# Reshaping a nanobody against a phage terminase subunit

The starting design was a nanobody that laid its CDR3 loop along a strand of the target and rested CDR1 and CDR2 against a neighbouring helix. That target was a P27 family phage terminase small subunit from Dysgonomonas. Every structure and binding outcome here was computed, with no measurements behind it.

Target sequence: MAVKFRIPKNVSPETSKFIRDVLKELNNKGTIQDIDLGALNMLTVSYEMYFQAGAKLLKDGPLTKNKYGDIIPHPAQTIATKNYAQVMKIMTEYGLTIKSRTSMKTVSTEGQEKSSLDKFFDGKK

Starting nanobody: QVQLVETGGGLVQAGGSLRLSCAASGRTFDTLTVAWFRQAPGTEREFVALILWDGRTNYADSVKGRFVISRDNDKNMAYLQMNSLKSEDTAIYYCGATNILSTSGDLREEDFDYWGQGTQVTVSS

Folding the sequences together gives this model.
Amino acid sequence: MAVKFRIPKNVSPETSKFIRDVLKELNNKGTIQDIDLGALNMLTVSYEMYFQAGAKLLKDGPLTKNKYGDIIPHPAQTIATKNYAQVMKIMTEYGLTIKSRTSMKTVSTEGQEKSSLDKFFDGKK
Amino acid sequence: QVQLVETGGGLVQAGGSLRLSCAASGRTFDTLTVAWFRQAPGTEREFVALILWDGRTNYADSVKGRFVISRDNDKNMAYLQMNSLKSEDTAIYYCGATNILSTSGDLREEDFDYWGQGTQVTVSS
Repeated sequence: MAVKFRIPKNVSPETSKFIRDVLKELNNKGTIQDIDLGALNMLTVSYEMYFQAGAKLLKDGPLTKNKYGDIIPHPAQTIATKNYAQVMKIMTEYGLTIKSRTSMKTVSTEGQEKSSLDKFFDGKK
Repeated sequence: QVQLVETGGGLVQAGGSLRLSCAASGRTFDTLTVAWFRQAPGTEREFVALILWDGRTNYADSVKGRFVISRDNDKNMAYLQMNSLKSEDTAIYYCGATNILSTSGDLREEDFDYWGQGTQVTVSS
């Protein structure tokens, strides 16, 4: 089924590359539909939030001080953790991890041959 | 934000060739679908050709076999090679871009968010 997905503006180049790769893989499976666009949007936003929070943590470290001088977890830790969980959940539901992709591929089919270009897009069913 | 500038237009004899170029500013050019549209005086802008972010192409029937669209993501450039030009090809040619990821390439003028200023192509009989 043909679908149109508008990548949210102002996402990082890293997030843009990620969602492009995701759409290529889902299109190769031939099962993506308009109702899946909501999941793609949630995946894009969650990945971007995870990416930004992770970058902040790498720069600042995992700890910070509150107004009393106590050492506490950096606020970005919760943002990173929650969005990482959402990213992984969506990727697993769509068979985008090695384990879930292998399981789904074994059930449906694998490796129709020939066509060096089919690796990018296969309009199969 | 993406800005587009077209070049390569001019006067050419019927049967001749021209190559249009579309230069893009912005670090996300490789994520965009790029298209050429054209507009003759007194007409609406009409689709000519597009090249998807993954390199697939679609052409209007009126130019199929005569025009070739291509892209060079390293240079942030898209090209339209126009061969066997006819007087009917006389128009202002516009480069457009969108961050809509289409699985089919079924994109319409309203799907494009960024536009260049246009370049005139005139085909003398």

Numbering runs sequentially along each chain, without an antibody scheme. The binder's N99, L101 and T103 paired backbone to backbone with target I7, F5 and V3, while its D111 and D113 formed salt bridges with target K4 and R6. On the helix, binder D30 and W53 both met target R20.

Each mutant was built on and compared with the baseline, the best design so far.

## W53→D and D106→N

In CDR2, W53 lay against target R20, L23 and K24, while the backbone of CDR3's D106 hydrogen-bonded to target K4. A note on this pair: predicted binding stayed about level, and the baseline was unchanged.

The binder shifted, with D53 forming a salt bridge to target R20 and a hydrogen bond to S16. Those gains may have offset the lost packing and binder R56's new proximity to the target's positive R20 and K24.

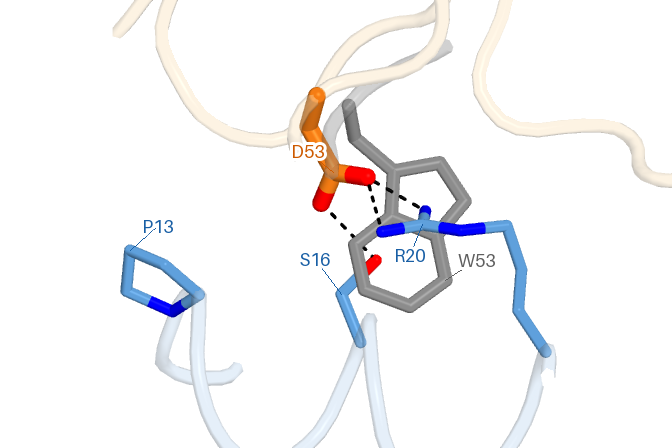
W53→D, overlaid on the new pose, with the old side chain gray, the new one orange and target P13, S16 and R20 blue. In every panel, a dashed line is a polar contact in that particular model; a bond that most other predictions lack is treated as absent in the text.

## L32→A and W53→Y

L32 in CDR1 had no steady target contact, and W53 covered the helix. The pair was worth a look, because it improved predicted binding and became the baseline.

Y53 still covered target R20, L23 and K24, and A32 stayed out of contact. Binder R27 gained a hydrogen bond to target V11's backbone, while N99 lost one to target I7. Either smaller side chain may have helped the loops settle.

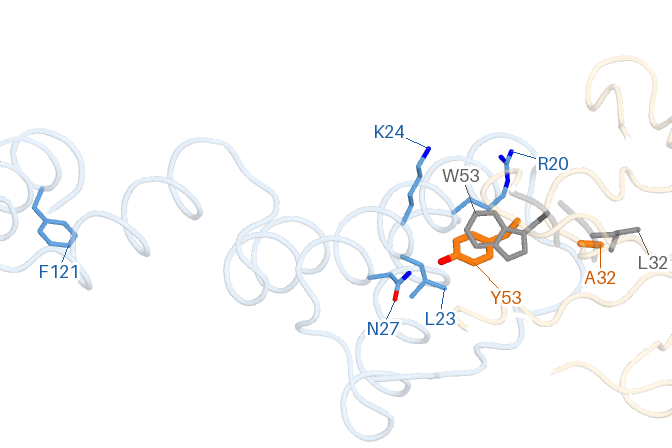
W53→Y and L32→A, shown with target R20, L23, K24 and N27.

## R27→E, Y53→V and D54→L

CDR1's R27 touched target N10 and V11, Y53 lay on the helix, and D54 met target K24. These substitutions left the nanobody a far weaker predicted binder and were dropped.

No reliable pose emerged, so contacts could not show which change mattered.

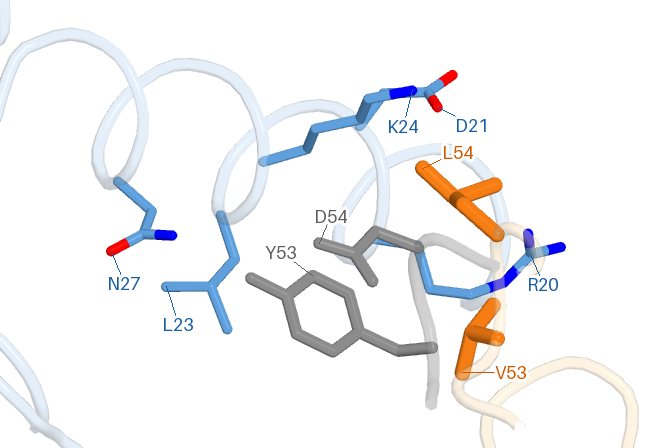
Y53→V and D54→L, laid onto the earlier pose beside target R20, L23 and K24.

## T98→W and S102→T

In CDR3, T98 grazed target R6, and S102 brushed target V3 and K4. A note on these two: modelled binding fell sharply, and neither was kept.

The binder could not be placed with confidence. A bulky tryptophan or branched threonine might have distorted the strand-pairing loop.

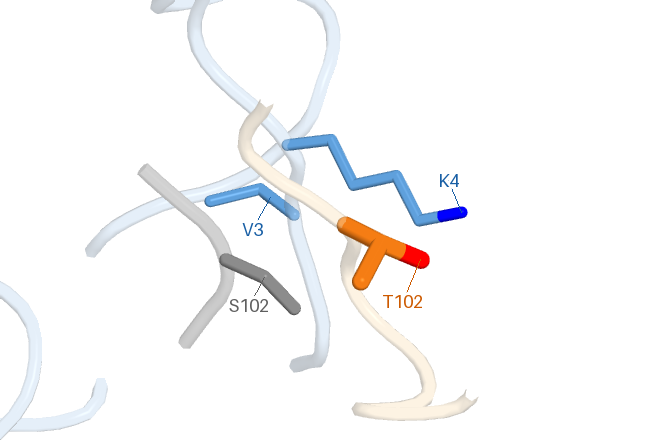
S102→T, laid onto the earlier pose beside target V3 and K4.

## Y53→D and S102→I

Y53 rested on target R20, L23 and K24, while S102 lightly touched the strand. This mutant deserved a look, because it severely impaired predicted binding. The baseline stood.

Its pose was uncertain. Aspartate at 53 had been tolerated in the first mutant, which casts suspicion on I102, although the surrounding sequence also differed.

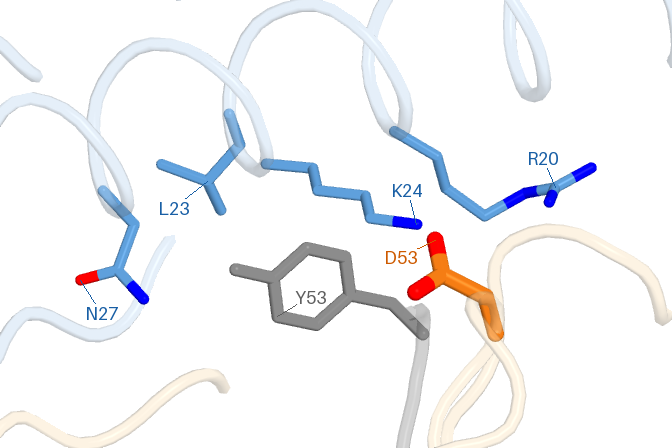
Y53→D, laid onto the earlier pose beside target R20, L23, K24 and N27.

## Y53→L, L107→P and Y114→D

Y53 sat on the helix, while CDR3's L107 and Y114 only skimmed target K4 and K9, respectively. The trio left a much weaker binder in the predictions and was discarded.

There was no dependable pose to inspect. Proline may have constrained CDR3 awkwardly, or losing the aromatic rings may have cost packing.

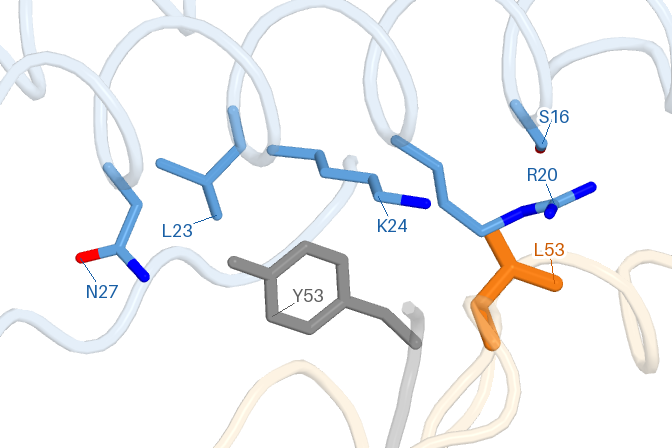
Y53→L, laid onto the earlier pose beside target S16, R20, L23 and K24.

## D54→Y and S104→N

D54 leaned on target K24, and CDR3's S104 scarcely reached target A2. A note on this combination: computed binding dropped steeply, so it was set aside.

Y54 kept the contact with target K24 and hydrogen-bonded to N27, while binder N104 settled against target A2. However, Y53 lost its packing on target L23 and K24, and T103 also left L23. The larger side chains may have displaced more valuable contacts than they added.

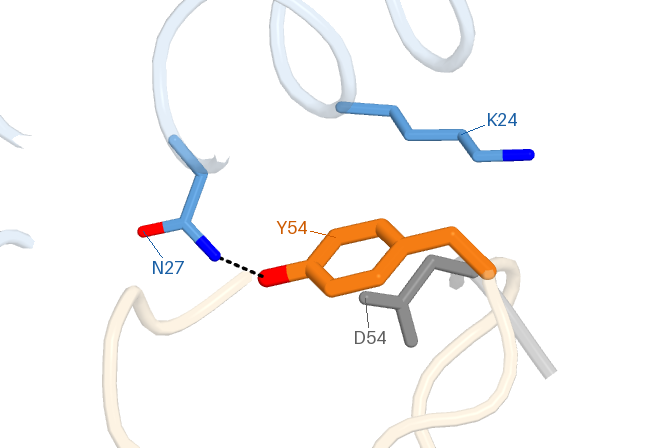
D54→Y, shown with target K24 and N27.

## D30→S, T33→D and L101→F

In CDR1, D30's backbone hydrogen-bonded to target R20, and T33 had no steady partner. CDR3's L101 nestled against target I7, R20 and L23. These substitutions merited a look, because they strengthened predicted binding, and all three entered the baseline.

In a shifted pose, D33 formed a salt bridge with target R20, while S30 only grazed target P13. F101 retained the backbone bond to target F5 and lay against L23, K24 and N27, as binder Y53 moved off L23 and K24 to bond with R20's backbone. Both charge pairing and aromatic packing plausibly helped, but neither was tested alone.

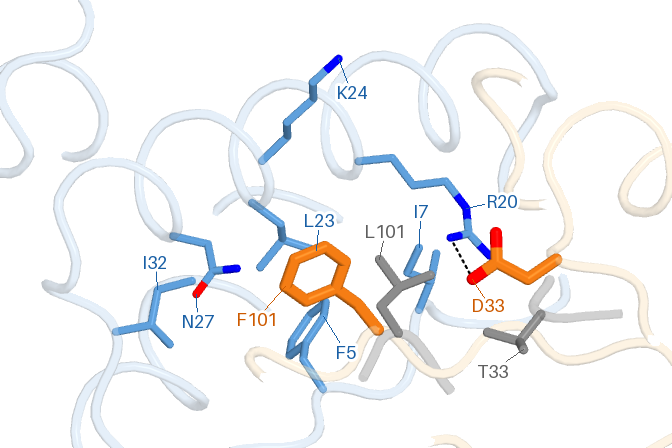
L101→F and T33→D, shown with target F5, R20, L23, K24 and N27.

## T98→W, I100→E and S102→L

T98's backbone now bonded to target R20, I100 lay across target K4 and R6, and S102 touched that same K4. The changes left a far poorer predicted binder and were rejected.

No trustworthy pose remained. Glutamate might seem suited to lysine and arginine, but their long carbon stems can favor a hydrophobic neighbour. Added bulk at 98 or 102 could equally have been responsible.

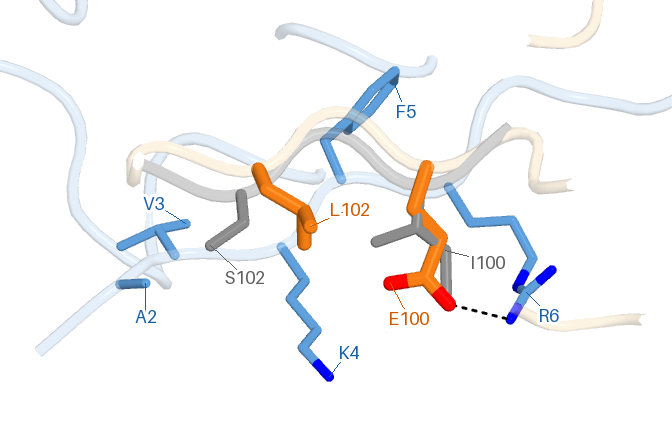
I100→E and S102→L, shown with target V3, K4, F5 and R6.

## D33→Q and N99→Q

D33 held the salt bridge to target R20, and CDR3's N99 paired with target I7. A note on the two glutamines: predicted binding went down, and the baseline held.

Q33 hardly reached target R20, although Q99 hydrogen-bonded to it and preserved the backbone pairing. Binder Y53 also lost hydrogen bonds to target R20 and D21. A neutral hydrogen bond probably could not repay these losses.

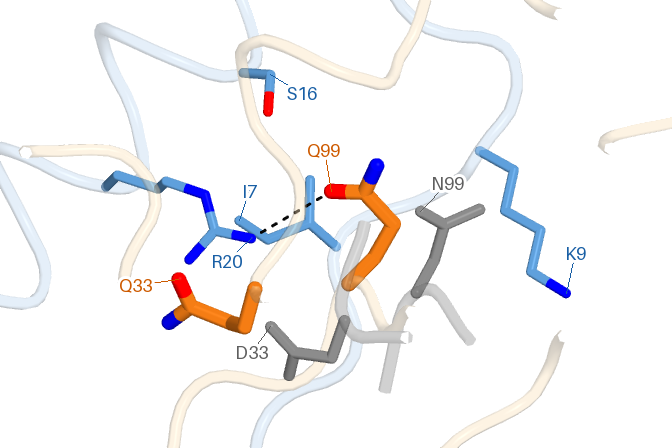
N99→Q and D33→Q, shown with target I7, K9, S16 and R20.

## I100→A and D111→F

I100 spanned target K4 and R6, and D111, also in CDR3, formed a salt bridge with that K4. The pair was worth examining, because it greatly weakened modelled binding. Neither was retained.

A100 touched only target R6, while F111 lay against target K4 without balancing its charge. Binder S102 lost its packing there too, suggesting that a looser hold on this lysine contributed.

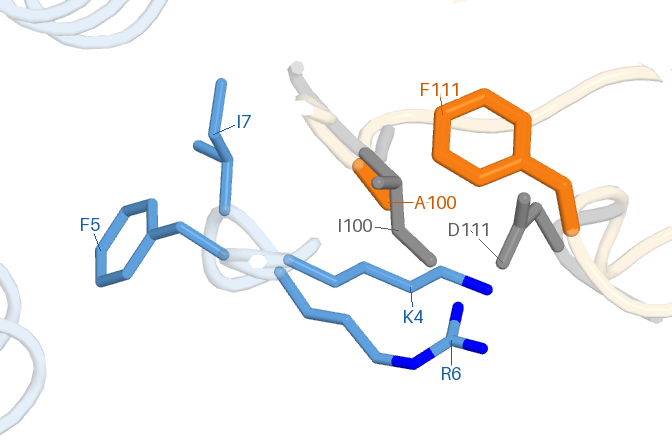
I100→A and D111→F, overlaid on the new pose beside target K4, F5, R6 and I7.

## D33→Q and I100→E

D33 paired with target R20 on the helix, and I100 covered target K4 and R6 on the strand. Replacing them left the nanobody a much weaker predicted binder, so both originals stayed.

The pose was unresolved, perhaps because both parts of the interface were disturbed at once.

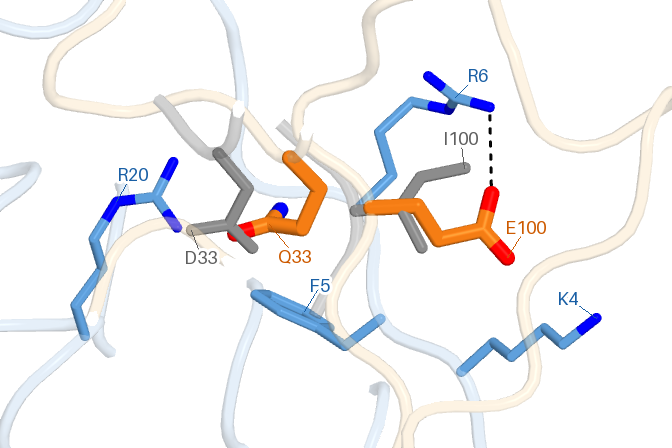
I100→E and D33→Q, shown with target K4, F5, R6 and R20.

## F29→S and L107→V

Neither CDR1's F29 nor CDR3's L107 touched the target consistently in this baseline. A note on these substitutions: predicted binding went up, and both were carried forward.

S29 and V107 made no steady contact either, but binder R27 gained a salt bridge with target E48. A subtle loop rearrangement is possible, though the contacts did not reveal which substitution helped.

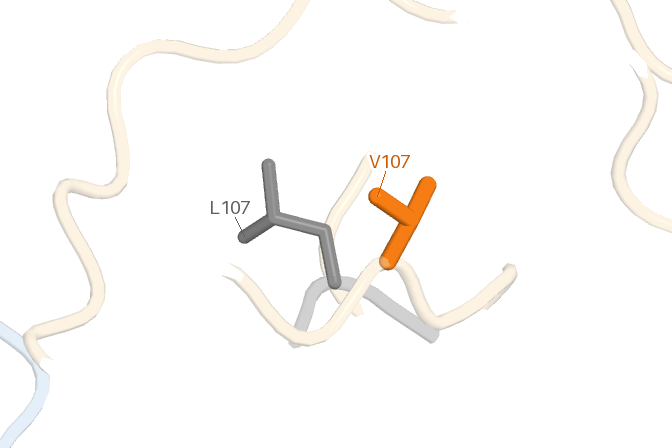
L107→V, with no target residue close enough to be drawn.

## T31→R, Y53→N and T103→S

CDR1's T31 fitted against target P13, S16, K17 and R20, and Y53 bonded to target R20 and D21. CDR3's T103 contacted target V3, N27 and I32. This mutant warranted a look, because it badly impaired computed binding, and it went no further.

No convincing pose was found. Crowding by arginine, or the loss of tyrosine's ring or threonine's methyl group, could have contributed.

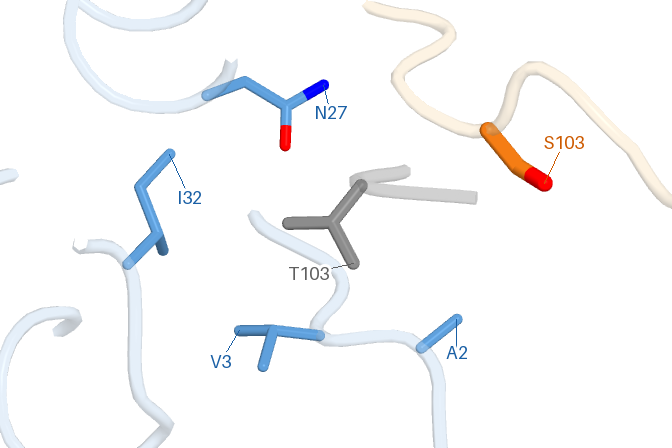
T103→S, laid onto the earlier pose beside target A2, V3, N27 and I32.

## R27→S, D111→Q and D113→E

These binder residues formed salt bridges with target E48, K4 and R6, respectively. The substitutions left a weaker predicted binder and were not adopted.

E113 preserved the bridge to target R6, but S27 and Q111 had no steady contacts. Their missing charge pairs were the likeliest cost.

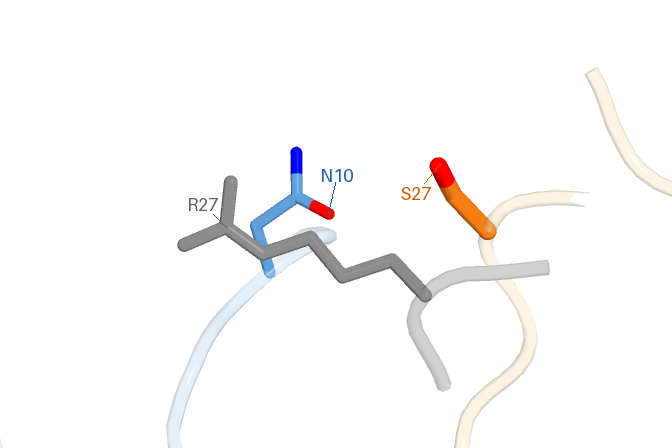
R27→S, overlaid on the new pose and shown with target N10.

## What this target wants from a binder

The best design combined L32→A, W53→Y, D30→S, T33→D, L101→F, F29→S and L107→V. It had a confidently modelled interface and was predicted to bind far better than the start.

Final nanobody: QVQLVETGGGLVQAGGSLRLSCAASGRTSSTADVAWFRQAPGTEREFVALILYDGRTNYADSVKGRFVISRDNDKNMAYLQMNSLKSEDTAIYYCGATNIFSTSGDVREEDFDYWGQGTQVTVSS

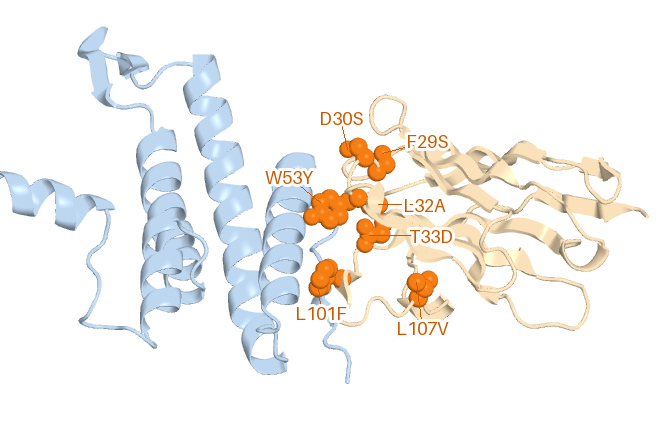
The final complex, with the target pale blue, the binder pale orange and side chains that differ from the start as orange spheres.

The predictions favor backbone pairing from binder positions 99, 101 and 103 to target I7, F5 and V3, supported by hydrophobic I100, aromatic F101 and compact T103. Against the helix, they favor a small polar residue at binder position 31 and tyrosine at 53, although aspartate there was tolerated once. They also favor complementary charges: binder D33, D54, D111 and D113 facing target R20, K24, K4 and R6, and binder R27 facing target E48.

Changes to avoid, on these predictions, include enlarging binder positions 54, 98 or 102, shrinking or charging I100, and neutralizing the final salt bridges. Because every mutant combined substitutions, each single-position preference remains an inference.